Substitutions in a minibinder against elongation factor Tu

The target is elongation factor Tu from Kutzneria.

Target sequence: MLDVDFVMTIQDVFSITGRGMVVVGNLQSGVLRAGETVGVWAGEELVATAPAWIEMVGKHVPGRICLLLQGVGKDVLAAGQTVRSPVPT

Starting binder: SMLSEEERERVEEEARRELGVDAPIDEEEFDEALALKAMRVVMEGRKATLEDFREAAREFLRKYQ

Computed backbone of the complex, before any changes:
Amino acid sequence: MLDVDFVMTIQDVFSITGRGMVVVGNLQSGVLRAGETVGVWAGEELVATAPAWIEMVGKHVPGRICLLLQGVGKDVLAAGQTVRSPVPT
Amino acid sequence: SMLSEEERERVEEEARRELGVDAPIDEEEFDEALALKAMRVVMEGRKATLEDFREAAREFLRKYQ
Repeated sequence: MLDVDFVMTIQDVFSITGRGMVVVGNLQSGVLRAGETVGVWAGEELVATAPAWIEMVGKHVPGRICLLLQGVGKDVLAAGQTVRSPVPT
Repeated sequence: SMLSEEERERVEEEARRELGVDAPIDEEEFDEALALKAMRVVMEGRKATLEDFREAAREFLRKYQ
């Protein structure tokens, strides 16, 4: 049982007033635990860290994932970025 | 991604007219309904279209009839 890093790529970003930012995209590897802190990366630059939850939106589609990111501004997030866990020290 | 502000206003106006809804609505809940529709469509592997948003608007406004 060796854990791989959680990695997803962002395809689209949604702002939901009162709840926060949601990112939708492709799961590359790993598993995310509820509320685990993730890092958001623009290339090699860490642009945000946040607690994250998987959102169950619509029908399950293999390889697709939707995350709610708590406390991240909409201007920080963009398609093409990656979300990873754990966050390096 | 999501609708422009102008498109959002048009979608709301069209749905209000079709359903006869003149009452004030909770705009944050309306925006959430549109966003949730777009997220469902994108999760299923296609891009949201204007008609997807029109459908979501009608669904939302039915509770105000």

All structures and effects on binding here are a prediction model's plausible guesses, not measurements.

The first mutant changes binder Glu32 to Asp and Ala38 to Gly, both in helix 2. Glu32 lies against target Ile16 and forms a salt bridge with Arg19, while Ala38 rests on target Phe14. What the pair does to predicted binding is strengthen it greatly. Asp32 trades the salt bridge for hydrogen bonds to target Thr17, backbone included, and Gly38 only grazes Phe14. The shorter acid may suit this loop, though neither substitution is isolated. This mutant becomes the parent.

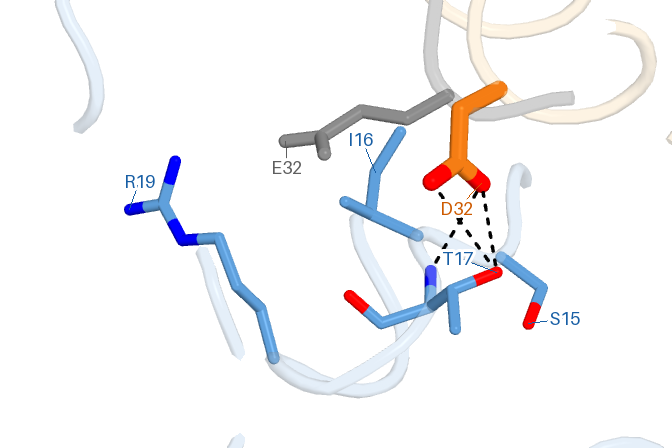
Glu32 to Asp near target Ser15, Ile16, Thr17 and Arg19, with the old side chain gray, the new orange and the target blue. Dashes in these pictures mark polar contacts in a single prediction; some don't hold up in repeat predictions, and the text doesn't count them.

Next come binder Met2 to Arg, in the N-terminal loop, and Asp32 to Gln. Met2 brushes target Asp12, and Asp32 bonds to target Thr17. Model output for the pair: severely impaired binding. Arg2 makes only glancing contact, and Gln32 loses Thr17, perhaps by being too long. The parent stays.

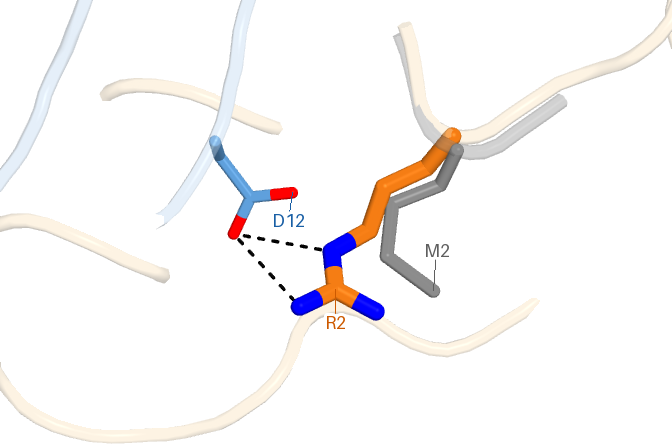
Met2 to Arg beside target Asp12.

Binder Asp32 to Glu is paired with Met43 to Tyr in helix 2. Asp32 holds target Thr17, and Met43 sits against target Val24, Arg64, Ile65 and Cys66. In this mutant, interaction is expected to be strongly disfavoured. Tyr43 reaches the backbone of target Val61 but leaves Cys66. Glu32 loses Thr17 as Gln did, a possible shared cause.

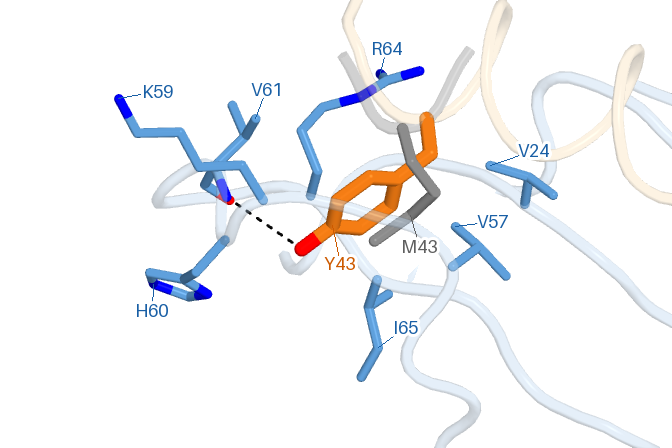
Met43 to Tyr among target Val24, Val57, His60, Val61 and Arg64.

Binder Met39 to Trp alters a helix 2 residue nestled among target Phe14, Ile16, Val22 and Val57. What it does to modelled binding is weaken it sharply. Trp39 keeps those partners and adds target Arg19 and Cys66, but binder Met43 loses target Ile65. The bulky ring may disturb neighbouring packing.

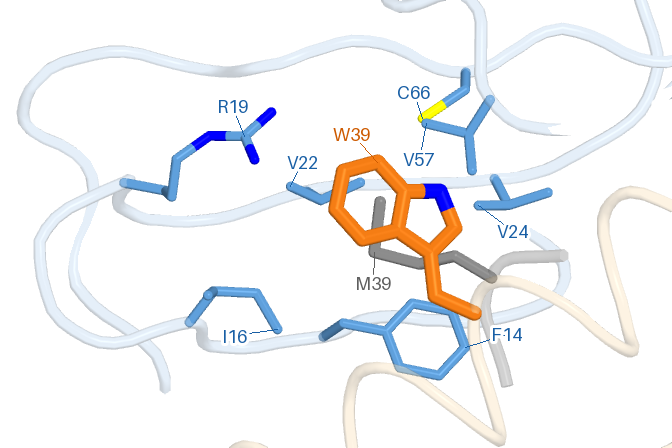
Met39 to Trp among target Phe14, Ile16, Arg19, Val22, Val57 and Cys66.

Binder Met39 to Glu acts on the same nonpolar patch. Model output: greatly impaired binding. No reliable placement of the binder emerges, plausibly because burying a carboxylate among hydrophobic side chains is costly.

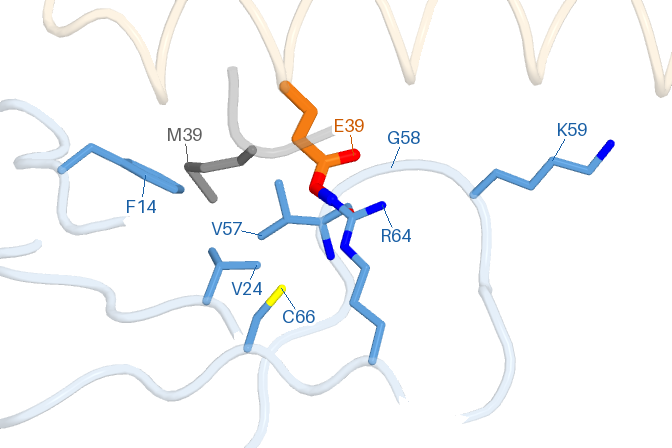
Met39 to Glu with target Phe14, Val24, Val57 and Cys66.

Binder Ser1 to Tyr and Gly45 to Asp both fall in loops. Ser1 skims target Asp12, Val13 and Phe14, and the Gly45 backbone bonds to target Arg64. Interaction is predicted to be heavily disfavoured. Tyr1 bonds through its backbone to Asp12, while Asp45 has no lasting contact. Losing glycine's flexibility may matter, but the effects cannot be separated.

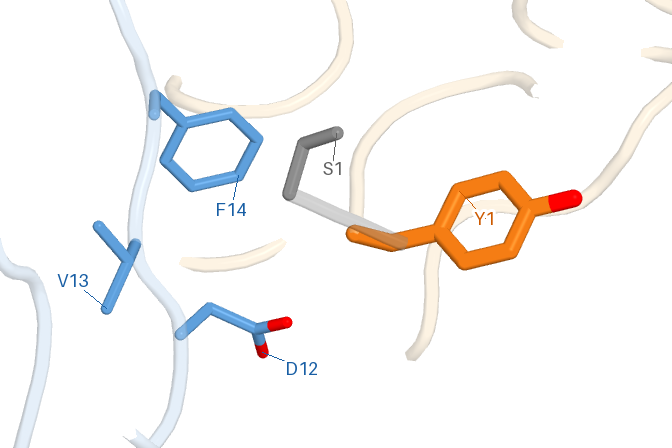
Ser1 to Tyr beside target Asp12, Val13 and Phe14.

Binder Asp32 to Asn replaces the acid that touches target Ile16 and bonds to Thr17. What this does to predicted binding is strengthen it. Asn32 retains the bond to the Thr17 backbone, though not to its side chain, and binder Met2 gains target Met21 and Lys74. A neutral amide of similar reach may be easier to bury here. Asn32 joins the parent.

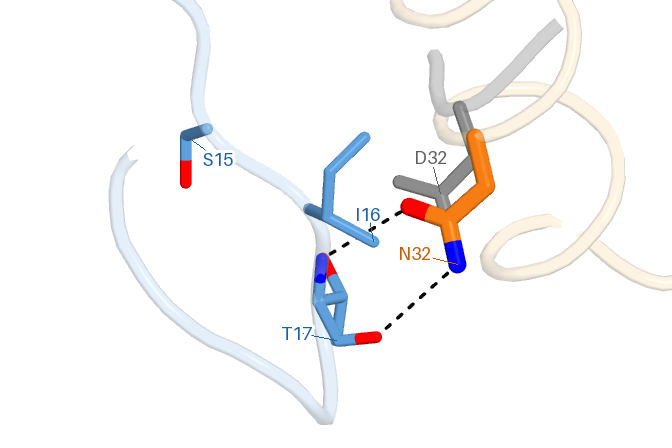
Asp32 to Asn beside target Ser15, Ile16 and Thr17.

Binder Met39 to Phe comes with Gly45 to Gln. Met39 occupies the patch around target Phe14 and Val22, and Gly45 now just brushes target Arg64. Model output for the pair: much poorer binding. The complex has no dependable arrangement, so contacts cannot show which substitution is responsible.

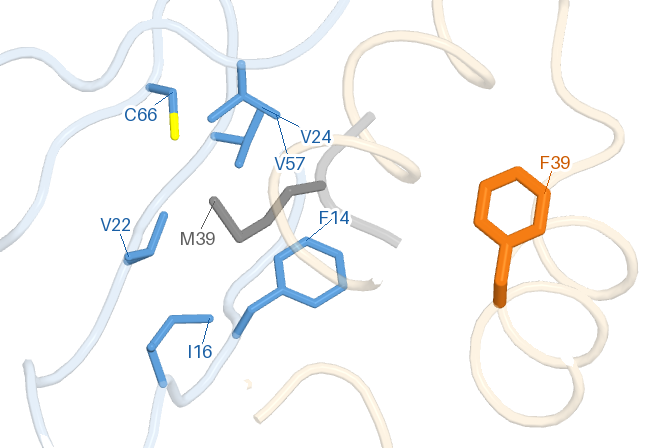
Met39 to Phe, overlaid on the parent's pose, among target Phe14, Ile16, Val22 and Val57.

The next mutant makes binder Glu28 to Asn in helix 2 and Phe53 to Leu in helix 3. Glu28 leans on target Thr17, and Phe53 grazes target Phe14. Interaction is expected to be essentially unaffected. Asn28 still meets Thr17 and Leu53 has no steady partner, suggesting that neither the charge nor the ring contributes much. The parent is retained.

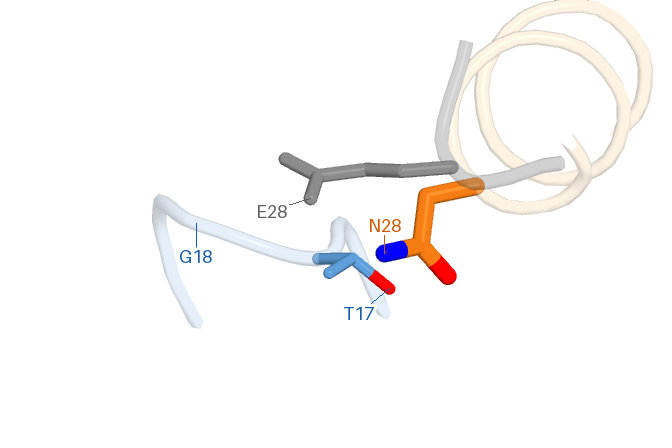
Glu28 to Asn near target Thr17 and Gly18.

Binder Gly45 to Gln is now made alone, at the light contact with target Arg64. What it does to computed binding is weaken it greatly. Gln45 finds no stable partner and the binder docks differently. As with Asp, the loop may need a backbone shape that glycine adopts most easily. This could also account for the earlier pairing, leaving the effect of Phe39 unresolved.

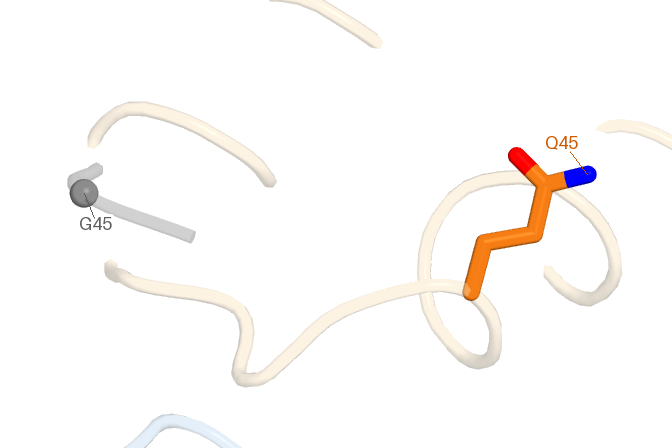
Gly45 to Gln, with the parent binder overlaid on the new pose.

Binder Met2 to Tyr changes a side chain lying across target Phe14, Ser15, Met21 and Lys74. Model output: strongly impaired binding. Tyr2 keeps only Phe14, and binder Ser1 loses its backbone bond to target Asp12, although binder Ala35 gains Phe14. Flexible, nonpolar methionine probably follows this surface better than a rigid ring or the earlier charged Arg.

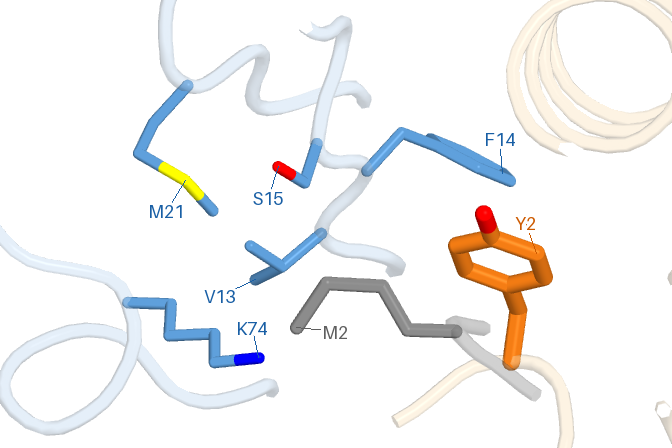
Met2 to Tyr among target Phe14, Ser15, Met21 and Lys74.

Binder Leu36 to Tyr and Lys37 to Tyr are adjacent in helix 2. Leu36 scarcely reaches target Val57, and Lys37 has no regular partner. In this mutant, interaction is predicted to be favoured. Tyr36 lies on target Ile16 and hydrogen bonds to Arg19, while Tyr37 stays unengaged. Binder Ser1 gains a backbone bond with target Val13, and binder Met2 releases target Lys74. Tyr36, offering both ring and hydroxyl, is the likelier contributor but is not tested alone. Both tyrosines enter the parent.

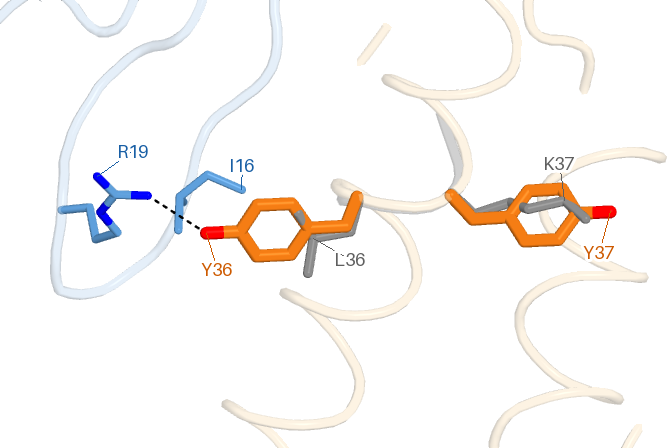
Leu36 to Tyr and Lys37 to Tyr with target Ile16 and Arg19.

Binder Ser1 to Lys accompanies Val42 to Asp in helix 2. The Ser1 backbone bonds to target Asp12 and Val13. Val42 contacts target Gln11, Asp12, Phe14 and Val24, and its backbone bonds to Arg64. What the pair does to predicted binding is weaken it severely. The model finds no convincing pose. An acid beside target Asp12, in partly nonpolar surroundings, is a plausible cause, though Lys1 may contribute.

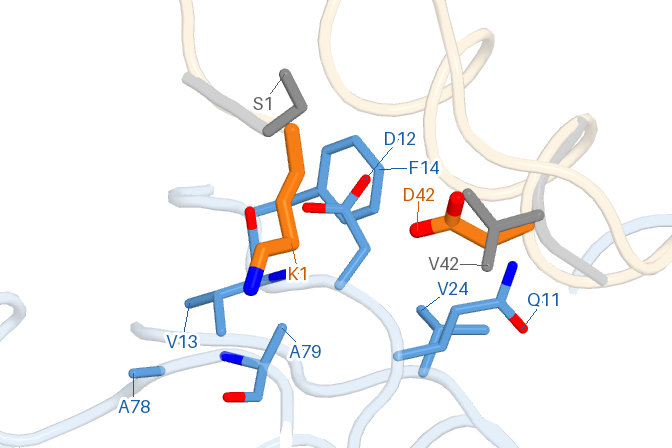
Val42 to Asp and Ser1 to Lys, overlaid on the parent's pose, near target Gln11, Asp12, Val13, Phe14 and Val24.

Binder Met43 to Leu is combined with Lys47 to Asp in the following loop. Met43 rests against target Val24, Arg64 and Ile65, and Lys47 skims target Gln11. Model output: impaired binding. Leu43 adds contacts including target Val57, His60 and Cys66, and Asp47 bonds to Gln11. However, binder Met39 loses target Val24 and binder Arg40 loses target Gly58, so the local gains may unsettle the helix.

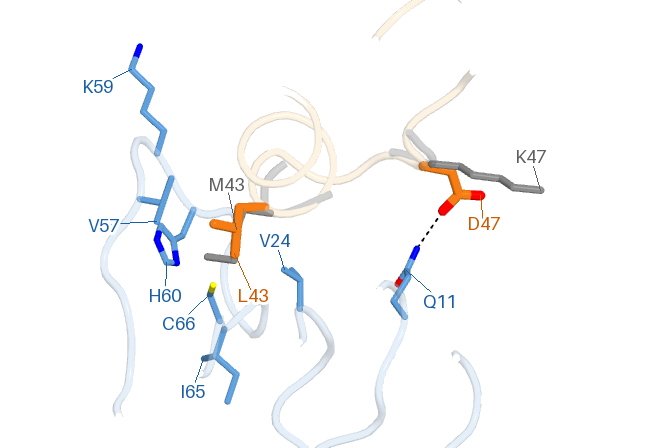
Met43 to Leu and Lys47 to Asp near target Gln11, Val24, Val57, His60 and Cys66.

Binder Gly45 to Ala and Arg46 to Tyr share that loop. Gly45 brushes target Arg64, and the Arg46 backbone bonds to target Gln11. Interaction is expected to be strongly disfavoured. The binder cannot be placed reliably, which fits a need for glycine at 45 without excluding an effect of Tyr46.

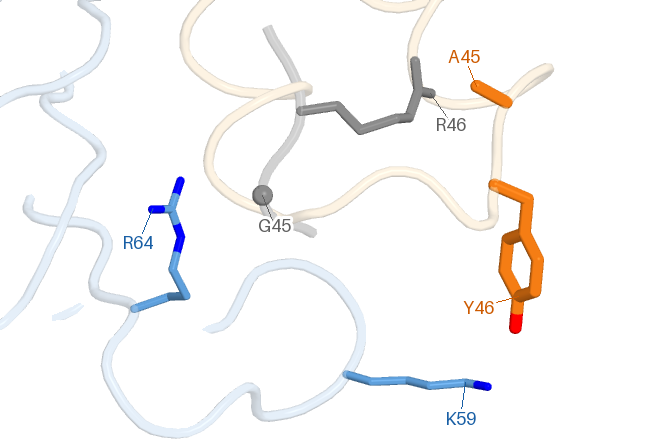
Arg46 to Tyr and Gly45 to Ala, overlaid on the parent's pose, near target Lys59 and Arg64.

Binder Asn32 to Thr comes with Arg40 to Phe in helix 2. Asn32 meets target Ile16 and the Thr17 backbone, and Arg40 lies along target Val57 and Gly58. What they do to modelled binding is weaken it greatly. Phe40 keeps the same partners and binder Tyr36 gains a bond to target Glu55, but Thr32 only grazes Ile16. Loss of the Thr17 bond is again the suspected cause.

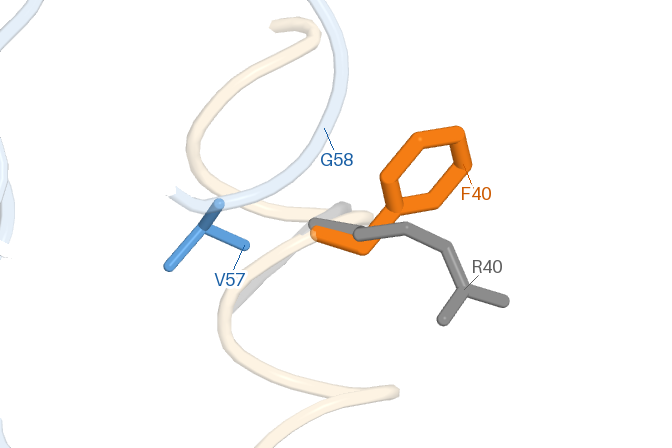
Arg40 to Phe beside target Val57 and Gly58.

Binder Val42 to Leu is paired with Phe53 to Met. Val42 sits among target Gln11, Asp12, Phe14 and Val24, and Phe53 lightly touches Phe14. Model output: weaker binding. Leu42 loses Gln11, Met53 makes no lasting contact, and binder Met2 loses target Met21, though binder Asn32 settles against target Thr17. Since the mutant with Leu53 changes little, the larger residue at 42 is the likelier cause.

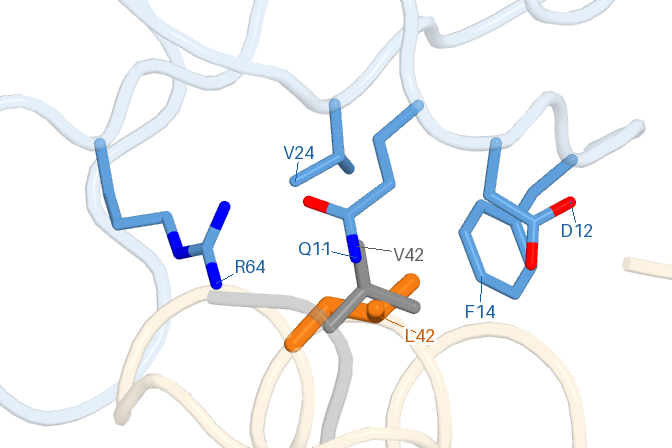
Val42 to Leu among target Gln11, Asp12, Phe14, Val24 and Arg64.

The best design is the last parent, carrying Glu32 to Asn, Leu36 to Tyr, Lys37 to Tyr and Ala38 to Gly. Its interface is modelled with confidence, and it is predicted to bind far better than the start.

Final binder: SMLSEEERERVEEEARRELGVDAPIDEEEFDNALAYYGMRVVMEGRKATLEDFREAAREFLRKYQ

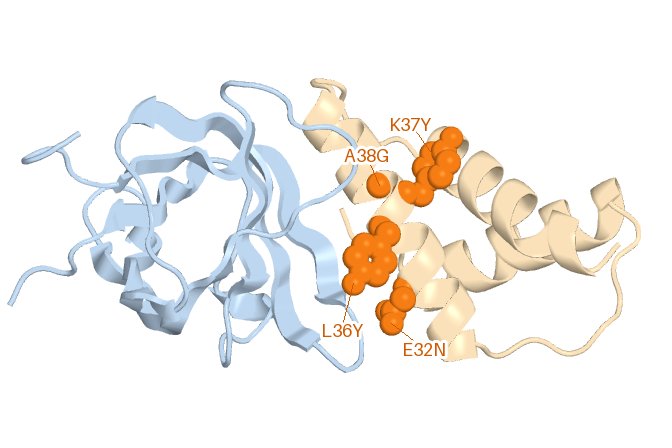
The final complex, with the target pale blue, the binder pale orange and side chains that differ from the start as orange spheres.

The predictions favour a binder helix that covers target Phe14, Ile16, Val22, Val24 and Val57 with moderately sized nonpolar side chains: Met at 39, Val at 42 and Met at 43. At binder position 32 they favour a short polar residue that bonds to the target Thr17 backbone, with Asn ahead of Asp. Tyr at 36 appears to suit target Ile16 and Arg19, although it arrives together with Tyr37. In the binder's loops, Met at 2 and Gly at 45 are preferred.

The clearest binder substitutions to avoid are Trp or Glu at 39, Tyr at 2 and Gln at 45. Paired mutants also argue, less directly, against Gln, Glu or Thr at 32, Asp or Leu at 42, Tyr or Leu at 43, and Asp or Ala at 45. Extra contacts at one position do not improve predicted binding in mutants that also lose packing elsewhere along the helix.